# Swapping side chains on a minibinder for a phage tail protein

The target is a phage tail protein from Clostridia, possibly a single domain of it.

Target sequence: MAVYFGTNKVLDNGVAGTSLVLGHADTHSANGTDPITPESIGAAPTQHTHTYAAVPTVQTVTIPVSGWTSYSFGCTQTVSVTGMRGTSLVIVTAHPDSYDPYMAARVRCTVQGWEALTFSSRRIPSEDLMVNVMILG

Starting binder, 86 residues: GDDDDDEDDKKLFIRFGDFADDYLEELLEKNPDGSIEELMEIFKKAIEELLNNIYKQNKDKGFFSEEVLEAALEEMTEYFKEYFSQ

A model of the two together, with the target as the first chain:
């Protein structure tokens, strides 16, 4: 099995029902230099023949400056997000009031899972950040 | 459980793409004279730290197992090898 960064590959961890997906295209809006929100997901859930039109939810989530954990080359923080699942189709964008500090710290969403998102950055942001999280399904 | 809801509860999606590119760029800037072996070791250790932090933050939620941690480390190691094989 090979991992290709920049591809949307779903990985099972060898345990039934666990998936790990690595991809570039779905995270371009989180990279912040050129957020392409509608096209960044690439596919509406409509190609699922029975995908009910789940009502999209939009949340503004705060990523507090005090919550970052440092490691050798950057920082990470996990925040609670109501309704989030690892299989969700999601768009994450910096709130307009946070564009500059979000981009300066090079923040991006790196993990999504049960009721949570994890953000990673190259440095601790200069202030609390707000991000908009849209869960499409 | 043994239904689809239990499987969804165990799933996560890791987006390392652009982050990994930036990370490798930082690694090279901090270690301009490093051998490929040294860079691989530094990369693996840093990613291990990152993934362990995420694991500790999420293990009680049941979707980030040690098997997923190991799989993610393997995938990031392959990414590193491809990055430097060019």
């Amino acid at each position: 099995m090979a991992v290709y960064f920049g591809t949307n590959k779903v990985l099972d961890n060898g345990v039934a029902g666990t998936s790990l997906v690595l991809g570039h295209a779905d995270t371009h809006s989180a990279n912040g230099t050129d957020p392409i929100t509608p096209e960044s997901i690439g596919a509406a859930p409509t190609q699922h023949t029975h995908t009910y039109a789940a009502v999209p939810t939009v949340q503004t989530v705060t990523i507090p400056v005090s919550g970052w954990t440092s490691y050798s080359f950057g920082c990470t923080q996990t925040v609670s997000v109501t309704g989030m699942r690892g299989t969700s189709l999601v768009i994450v964008t910096a709130h307009p009031d946070s564009y500059d500090p979000y981009m300066a710290a090079r923040v991006r969403c790196t993990v999504q899972g049960w009721e949570a998102l994890t953000f990673s950055s190259r440095r601790i942001p200069s202030e609390d950040l707000m991000v908009n999280v849209m869960i499409l399904g | 459980g043994d239904d689809d809801d239990d499987e969804d509860d165990k799933k996560l999606f890791i987006r390392f793409g652009d982050f990994a590119d930036d990370y490798l760029e930082e690694l090279l800037e901090k270690n301009p004279d490093g051998s490929i072996e040294e860079l691989m070791e530094i990369f693996k250790k840093a990613i291990e730290e990152l993934l362990n932090n995420i694991y500790k933050q999420n293990k009680d939620k049941g979707f980030f197992s040690e098997e997923v941690l190991e799989a993610a480390l393997e995938e990031m190691t392959e990414y590193f090898k491809e990055y430097f094989s060019q």

The target's site spans strands bearing Y71, T76, T78 and R108 through Q112, with F73, R106, W114 and R122 in nearby loops. The binder meets it mainly with a short strand and its first two helices. All structures and binding outcomes here are computed, not measured.

Every swap is made in the binder, on the best design so far, called the current lead.

## E7L and L27K

Loop residue E7 has no lasting target contact, while L27 in helix 1 rests on the target's F73. What happens with leucine at 7 and lysine at 27?

Computed binding goes down, and the mutant cannot be placed reliably. Lysine may suit the aromatic ring less well than leucine, though either swap could be responsible.

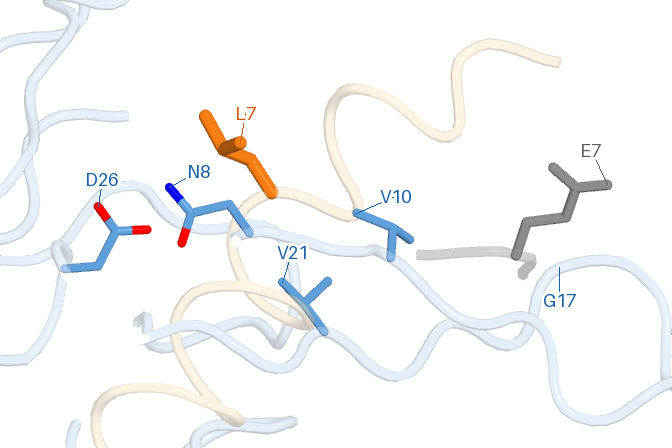
E7L near target N8, V10 and V21, with the old side chain gray, the new one orange and target residues blue. Throughout, dashed lines are the polar contacts of just the one model drawn; the text follows the consensus of the predictions, so the two can differ.

## F16Q

F16, in helix 1, makes no steady contact with the target. Does changing it to glutamine matter?

The mutant scores below the starting design and has no dependable pose. Contacts do not explain this; perhaps the ring supports the binder's own fold.

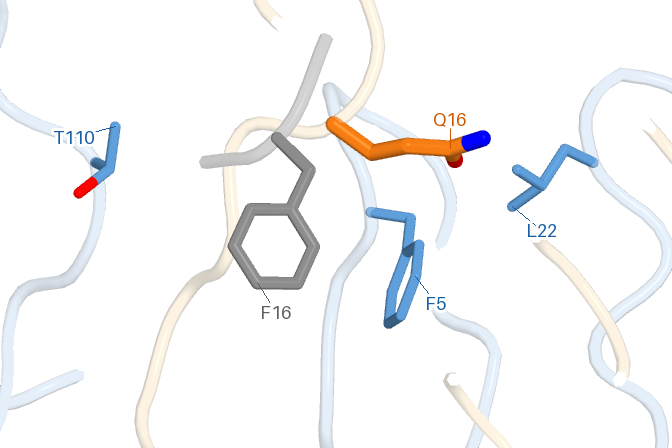
F16Q with target F5, L22 and T110.

## D8R and N53L

Loop residue D8 grazes the target's T87, and N53 in helix 2 lies against its T69. How do arginine and leucine fare there?

Computed binding goes up sharply, and this mutant becomes the current lead. R8 holds no steady contact, while L53 reaches target T69, Y71 and T76. Leucine plausibly covers the ring and threonine methyl groups better than a polar amide, but neither swap is tested alone.

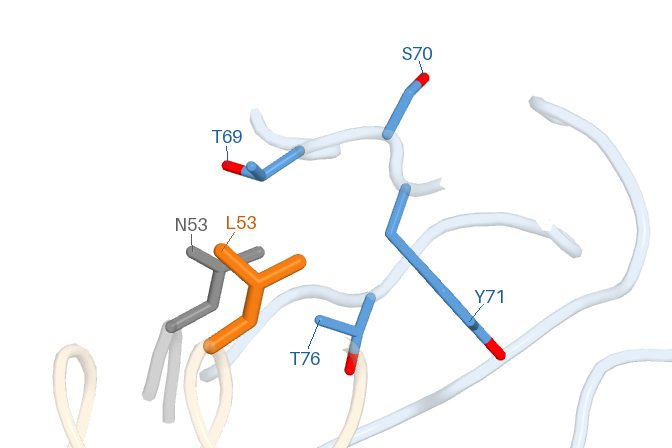
N53L with target T69, Y71 and T76.

## I54L and K61D

In helix 2, I54 sits against target V111 and T118, and K61 against A116. What follows from an isomer at 54 and a charge reversal at 61?

The pair is expected to hurt badly, and the pose becomes uncertain. Leucine's different branching may spoil the fit, or aspartate may be too short to replace lysine.

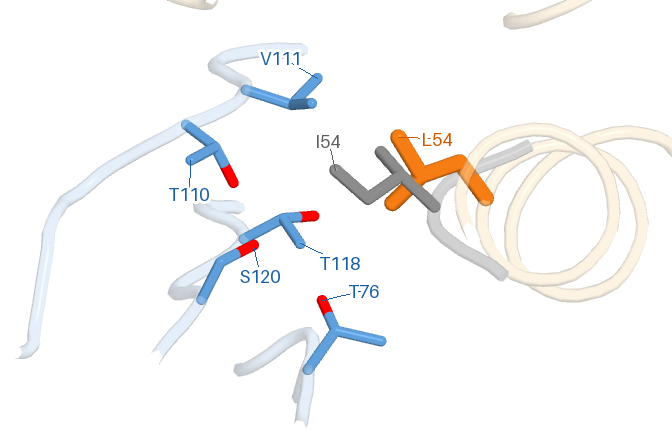
I54L with target T110, V111 and T118.

## D4E and R15M

Loop residue D4 has no stable target partner. R15, on the strand, touches target A25, C109 and T110, pairs backbones with T110 and hydrogen-bonds to Q112. How does the double swap compare?

It scores far below the current lead, with no trustworthy pose. Methionine lacks arginine's hydrogen-bonding tip, making R15M the likelier cause, though this mutant cannot separate them.

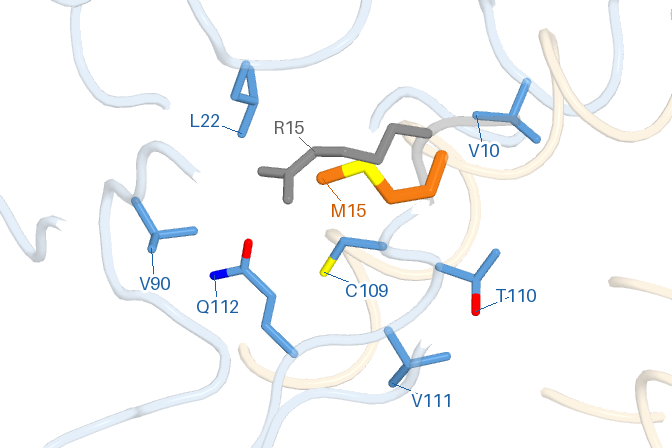
R15M with target C109, T110 and Q112.

## F19Y and E26D

In helix 1, F19 nestles against target R108, T110, S120 and S121, while E26 leans on R122 and forms a salt bridge with it. What do an added hydroxyl and a shorter acid do?

Computed binding goes up, and both swaps are carried forward. In a shifted pose, Y19 keeps those neighbors, touches target Y71 and hydrogen-bonds to it and to the S121 backbone. D26 retains the bridge, while binder R15 leaves target C109. The hydroxyl seems suited to this partly polar pocket, although the credit may be shared.

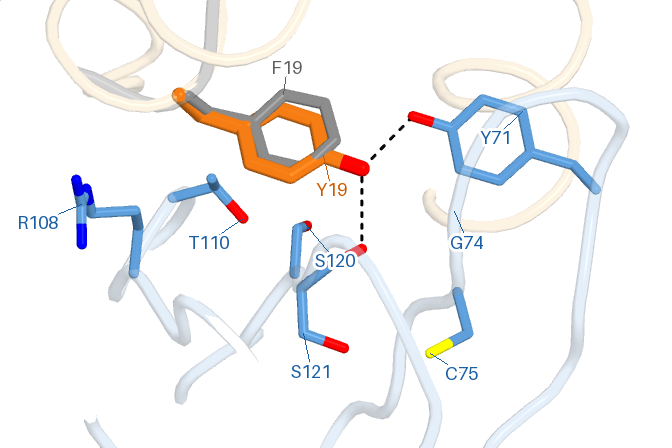
F19Y with target Y71, R108, T110, S120 and S121.

## D9E and K10E

In the loop before the strand, D9 lies against the target's W114, and K10 has no regular partner. What if both become glutamate?

The mutant falls far below the current lead in predicted binding. Neither glutamate holds a contact, and the pose moves: binder Y19 loses target S121, and binder Q57 stops resting on T78. New contacts with target F73 and R122 apparently do not compensate. The loop's altered shape or extra negative charge may be responsible.

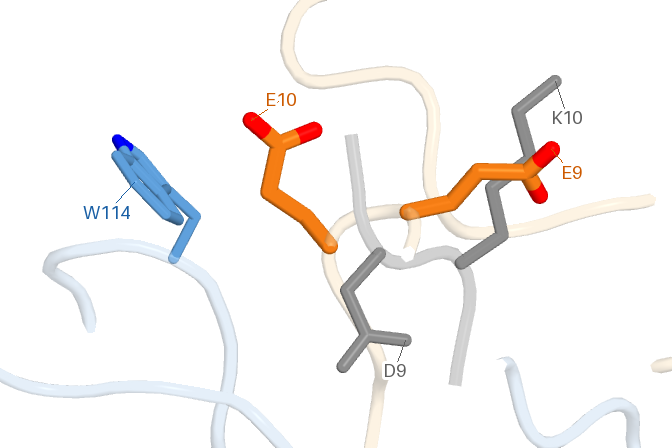
D9E and K10E near target W114.

## I14E

Strand residue I14 touches the target's F5 and V111. How does glutamate do in its place?

Computed binding goes down steeply, and no convincing pose emerges. A charge between nonpolar neighbors probably gives up its surrounding water without gaining a partner.

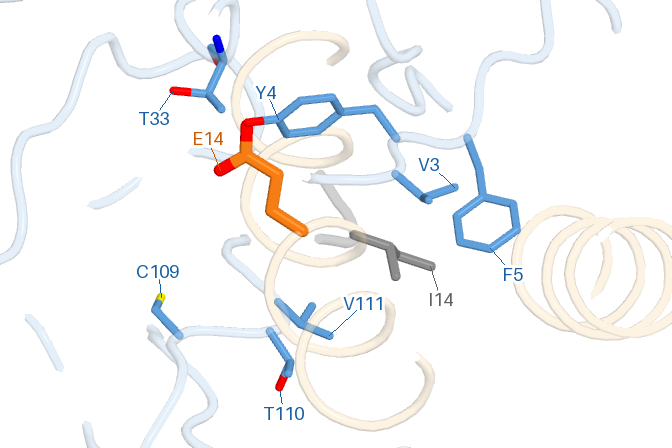
I14E with target F5, T110 and V111.

## D26M and E49P

D26 forms a salt bridge with target R122. E49, in helix 2, rests on target Y71 and hydrogen-bonds to the side chain and backbone of S72. What do methionine and proline bring?

Together they are expected to hurt greatly, leaving the binder's position unresolved. Methionine cannot make the bridge, and proline removes the hydrogen-bonding side chain and may kink the helix. Either could suffice.

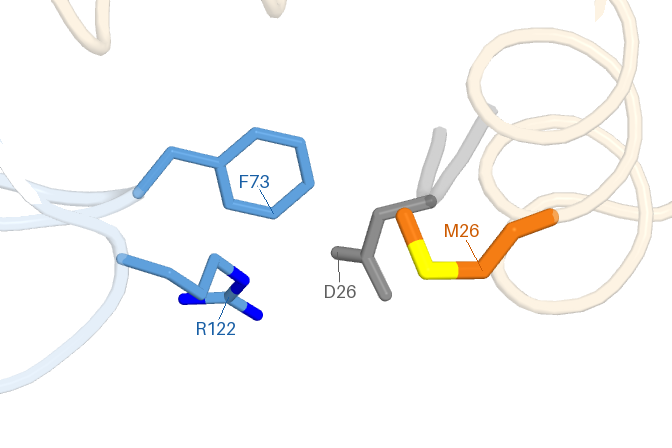
D26M with target F73 and R122.

## F13E and A72F

On the strand, F13 lies against target Q112 and pairs with its backbone. A72, in helix 3, brushes target F5. What comes of removing one ring and adding another?

The result scores far below the current lead. E13 keeps the backbone pairing and hydrogen-bonds to target S19, but no longer covers Q112, and F72 finds no steady partner. The pose shifts, giving binder D18 a bridge to target R108 but parting binder Y19 from target Y71. The lost aromatic contacts may outweigh the polar gains.

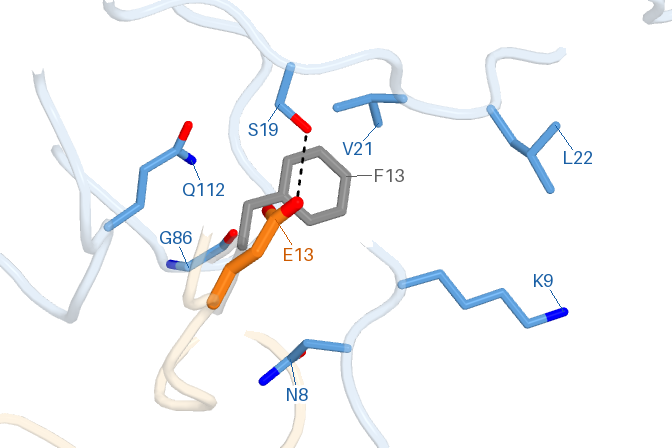
F13E with target S19 and Q112.

## D9L and E75I

D9 touches target W114, and E75 in helix 3 touches target F5. What happens when these acids beside aromatic rings turn hydrophobic?

Computed binding drops a long way, and the modelled pose is unreliable. The contacts offer no clear explanation, but a neighboring ring evidently does not guarantee that a greasy side chain will help.

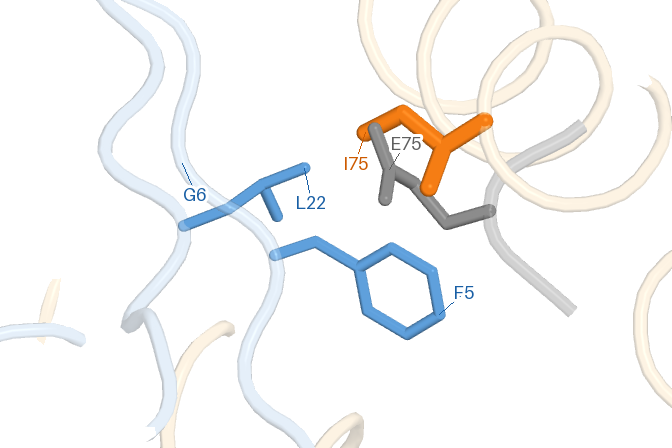
E75I with target F5, G6 and L22.

## K30E

K30, in helix 1, sits close to the target's R122, which is also positive. What does reversing the binder's charge do?

This swap is expected to help, and the mutant becomes the current lead. E30 forms a salt bridge with R122, and the pose adjusts so that binder R15 regains target C109. Turning repulsion into attraction is the likely reason.

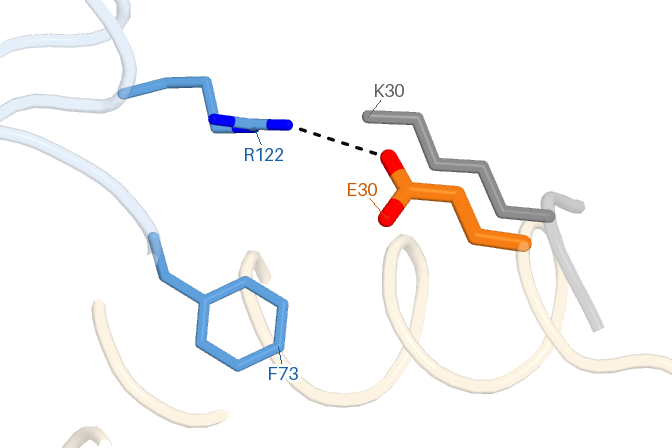
K30E with target F73 and R122.

## R15M

R15 now touches target C109 and T110, pairs backbones with T110 and hydrogen-bonds to Q112. What does methionine do here on its own?

Computed binding goes down heavily, with no settled pose. Methionine can still offer backbone hydrogen bonds, so the loss points to arginine's side chain, perhaps its bond to Q112 or its charge.

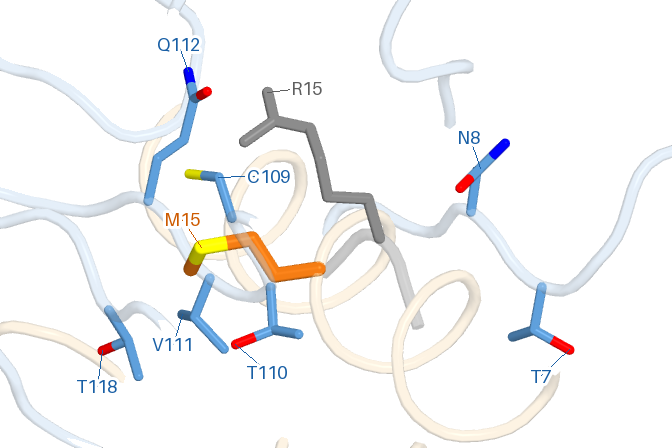
R15M with target C109, T110, V111 and Q112.

## L50S

L50, in helix 2, fits against target Y71 and T76. How does a small, polar serine compare?

The mutant scores far below the current lead and cannot be positioned with confidence. Serine probably leaves a gap where leucine covered the ring and the threonine.

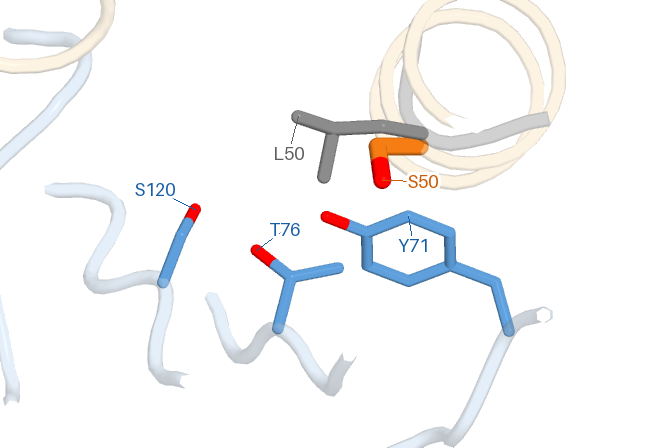
L50S with target Y71, T76 and S120.

## L12M and L50F

Strand residue L12 only skims target G86 and V111 through G113, while L50 contacts Y71 and T76. What if both change but stay hydrophobic?

A large fall in computed binding follows. M12 remains marginal, and F50 keeps target Y71 but trades T76 for T110. As the pose shifts, binder R15, F16 and D18 lose contact with target C109, T110 and R108, respectively. The bulkier ring may displace the binder, though L12M could contribute.

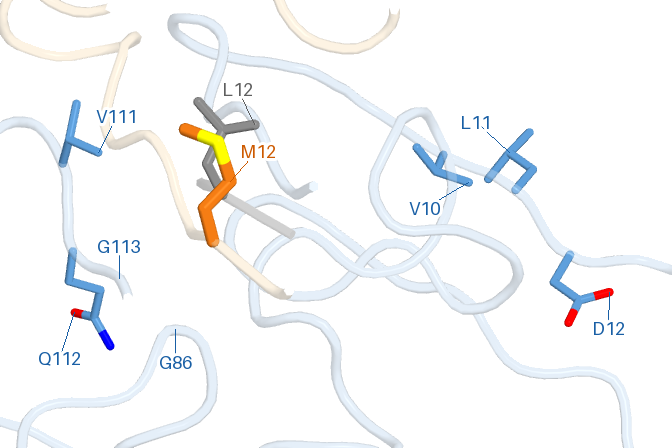
L12M with target G86, V111 and Q112.

## D6E and F16Q

Loop residue D6 has no persistent target contact, and F16 now leans on target T110. How do glutamate and glutamine fare in this setting?

They are expected to hurt severely, and the pose is left in doubt. F16Q alone lowered the prediction earlier, so it is the stronger suspect, whether through the fold or the T110 contact.

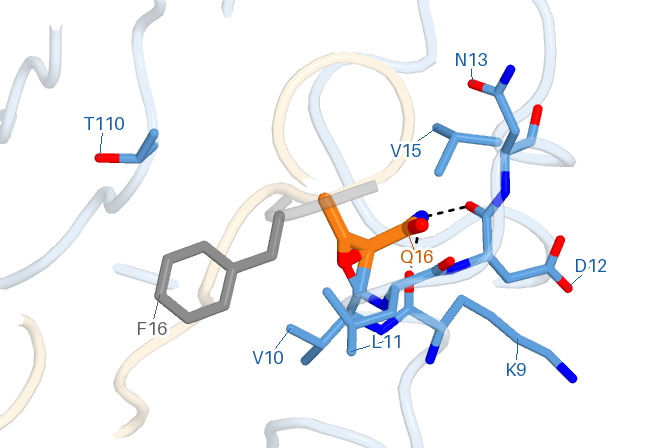
F16Q with target V10, L11 and T110.

## L50F and I54L

L50 meets target Y71 and T76, and one helical turn along, I54 meets V111 and T118. What happens when both are reshaped?

Predicted binding lands far below that of the current lead. L54 keeps its partners, but F50 holds only Y71. In the shifted pose, binder L12 gains target V111, while binder K11, R15 and Y19 lose T87, C109 and Y71, respectively. This face of the helix seems sensitive to shape, though neither swap is isolated.

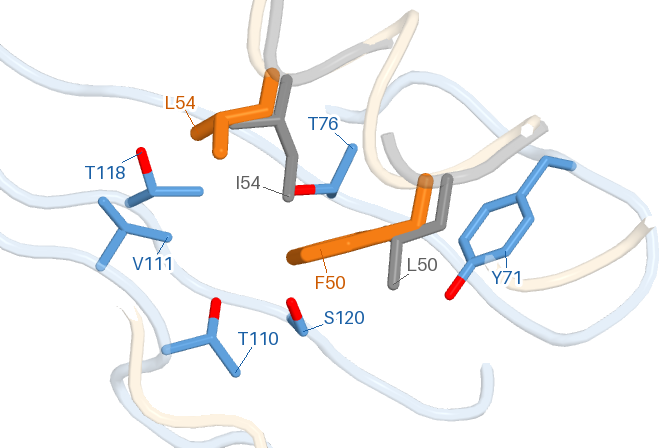
L50F and I54L with target Y71, T76, V111 and T118.

## D4E

D4, in the binder's opening loop, has no lasting target contact. What does lengthening it alone do?

Computed binding stays about level, so the current lead stands. E4 likewise finds no partner, and binder F64 loses contact with target V111 at no evident cost. This supports R15M as the cause of the drop when those swaps came together.

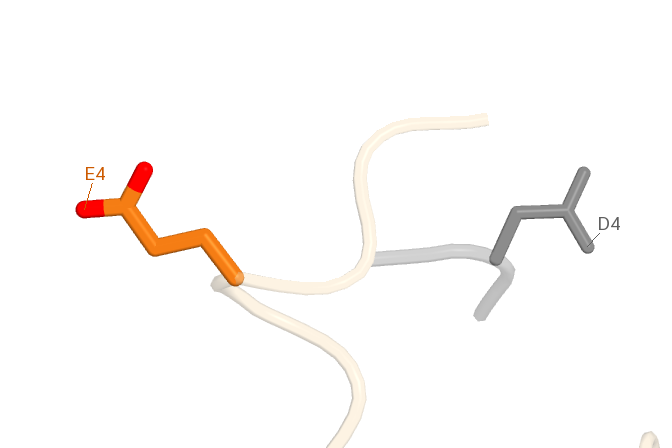
D4E, with no target residue close enough to draw.

## The overall best design

The best design carries D8R, F19Y, E26D, K30E and N53L. It scores far above the start, and its predicted interface is confident.

Final sequence: GDDDDDERDKKLFIRFGDYADDYLEDLLEENPDGSIEELMEIFKKAIEELLNLIYKQNKDKGFFSEEVLEAALEEMTEYFKEYFSQ

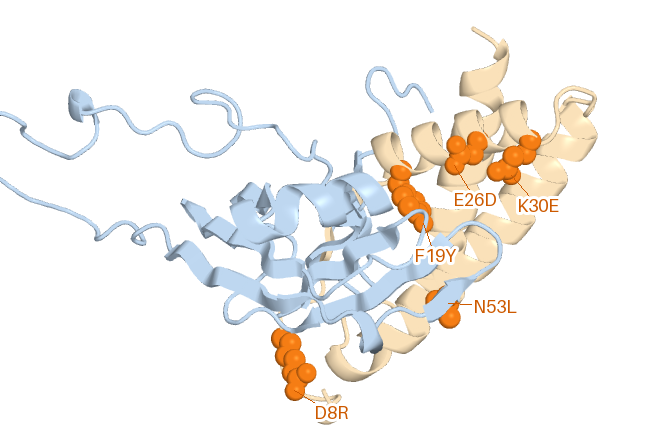
The final complex, with the target pale blue, the binder pale orange and side chains that differ from the start as orange spheres.

## What this target wants

The predictions favor a binder strand that pairs with the target backbone at T110 and Q112, carrying aromatic F13, hydrophobic I14 and the hydrogen-bonding R15, followed by the ring of F16.

On helix 1, they favor tyrosine at 19, reaching target Y71 and S121, and acids at 22, 26 and 30, facing target R108, R106 and R122. On helix 2, they favor leucines at 50 and 53 over target Y71 and T76, and isoleucine at 54 against V111 and T118. Polar binder residues border these, with E49 bonding to target S72, and Q57 and N58 to T78. Several of these preferences rest on paired swaps or modelled contacts alone.

The predictions argue against positive charge at binder position 30, an acid at 14, methionine at 15, glutamine at 16 and serine at 50. More tentatively, they disfavor extra bulk at 50, leucine at 54, proline at 49 and replacing D9 beside the target's W114.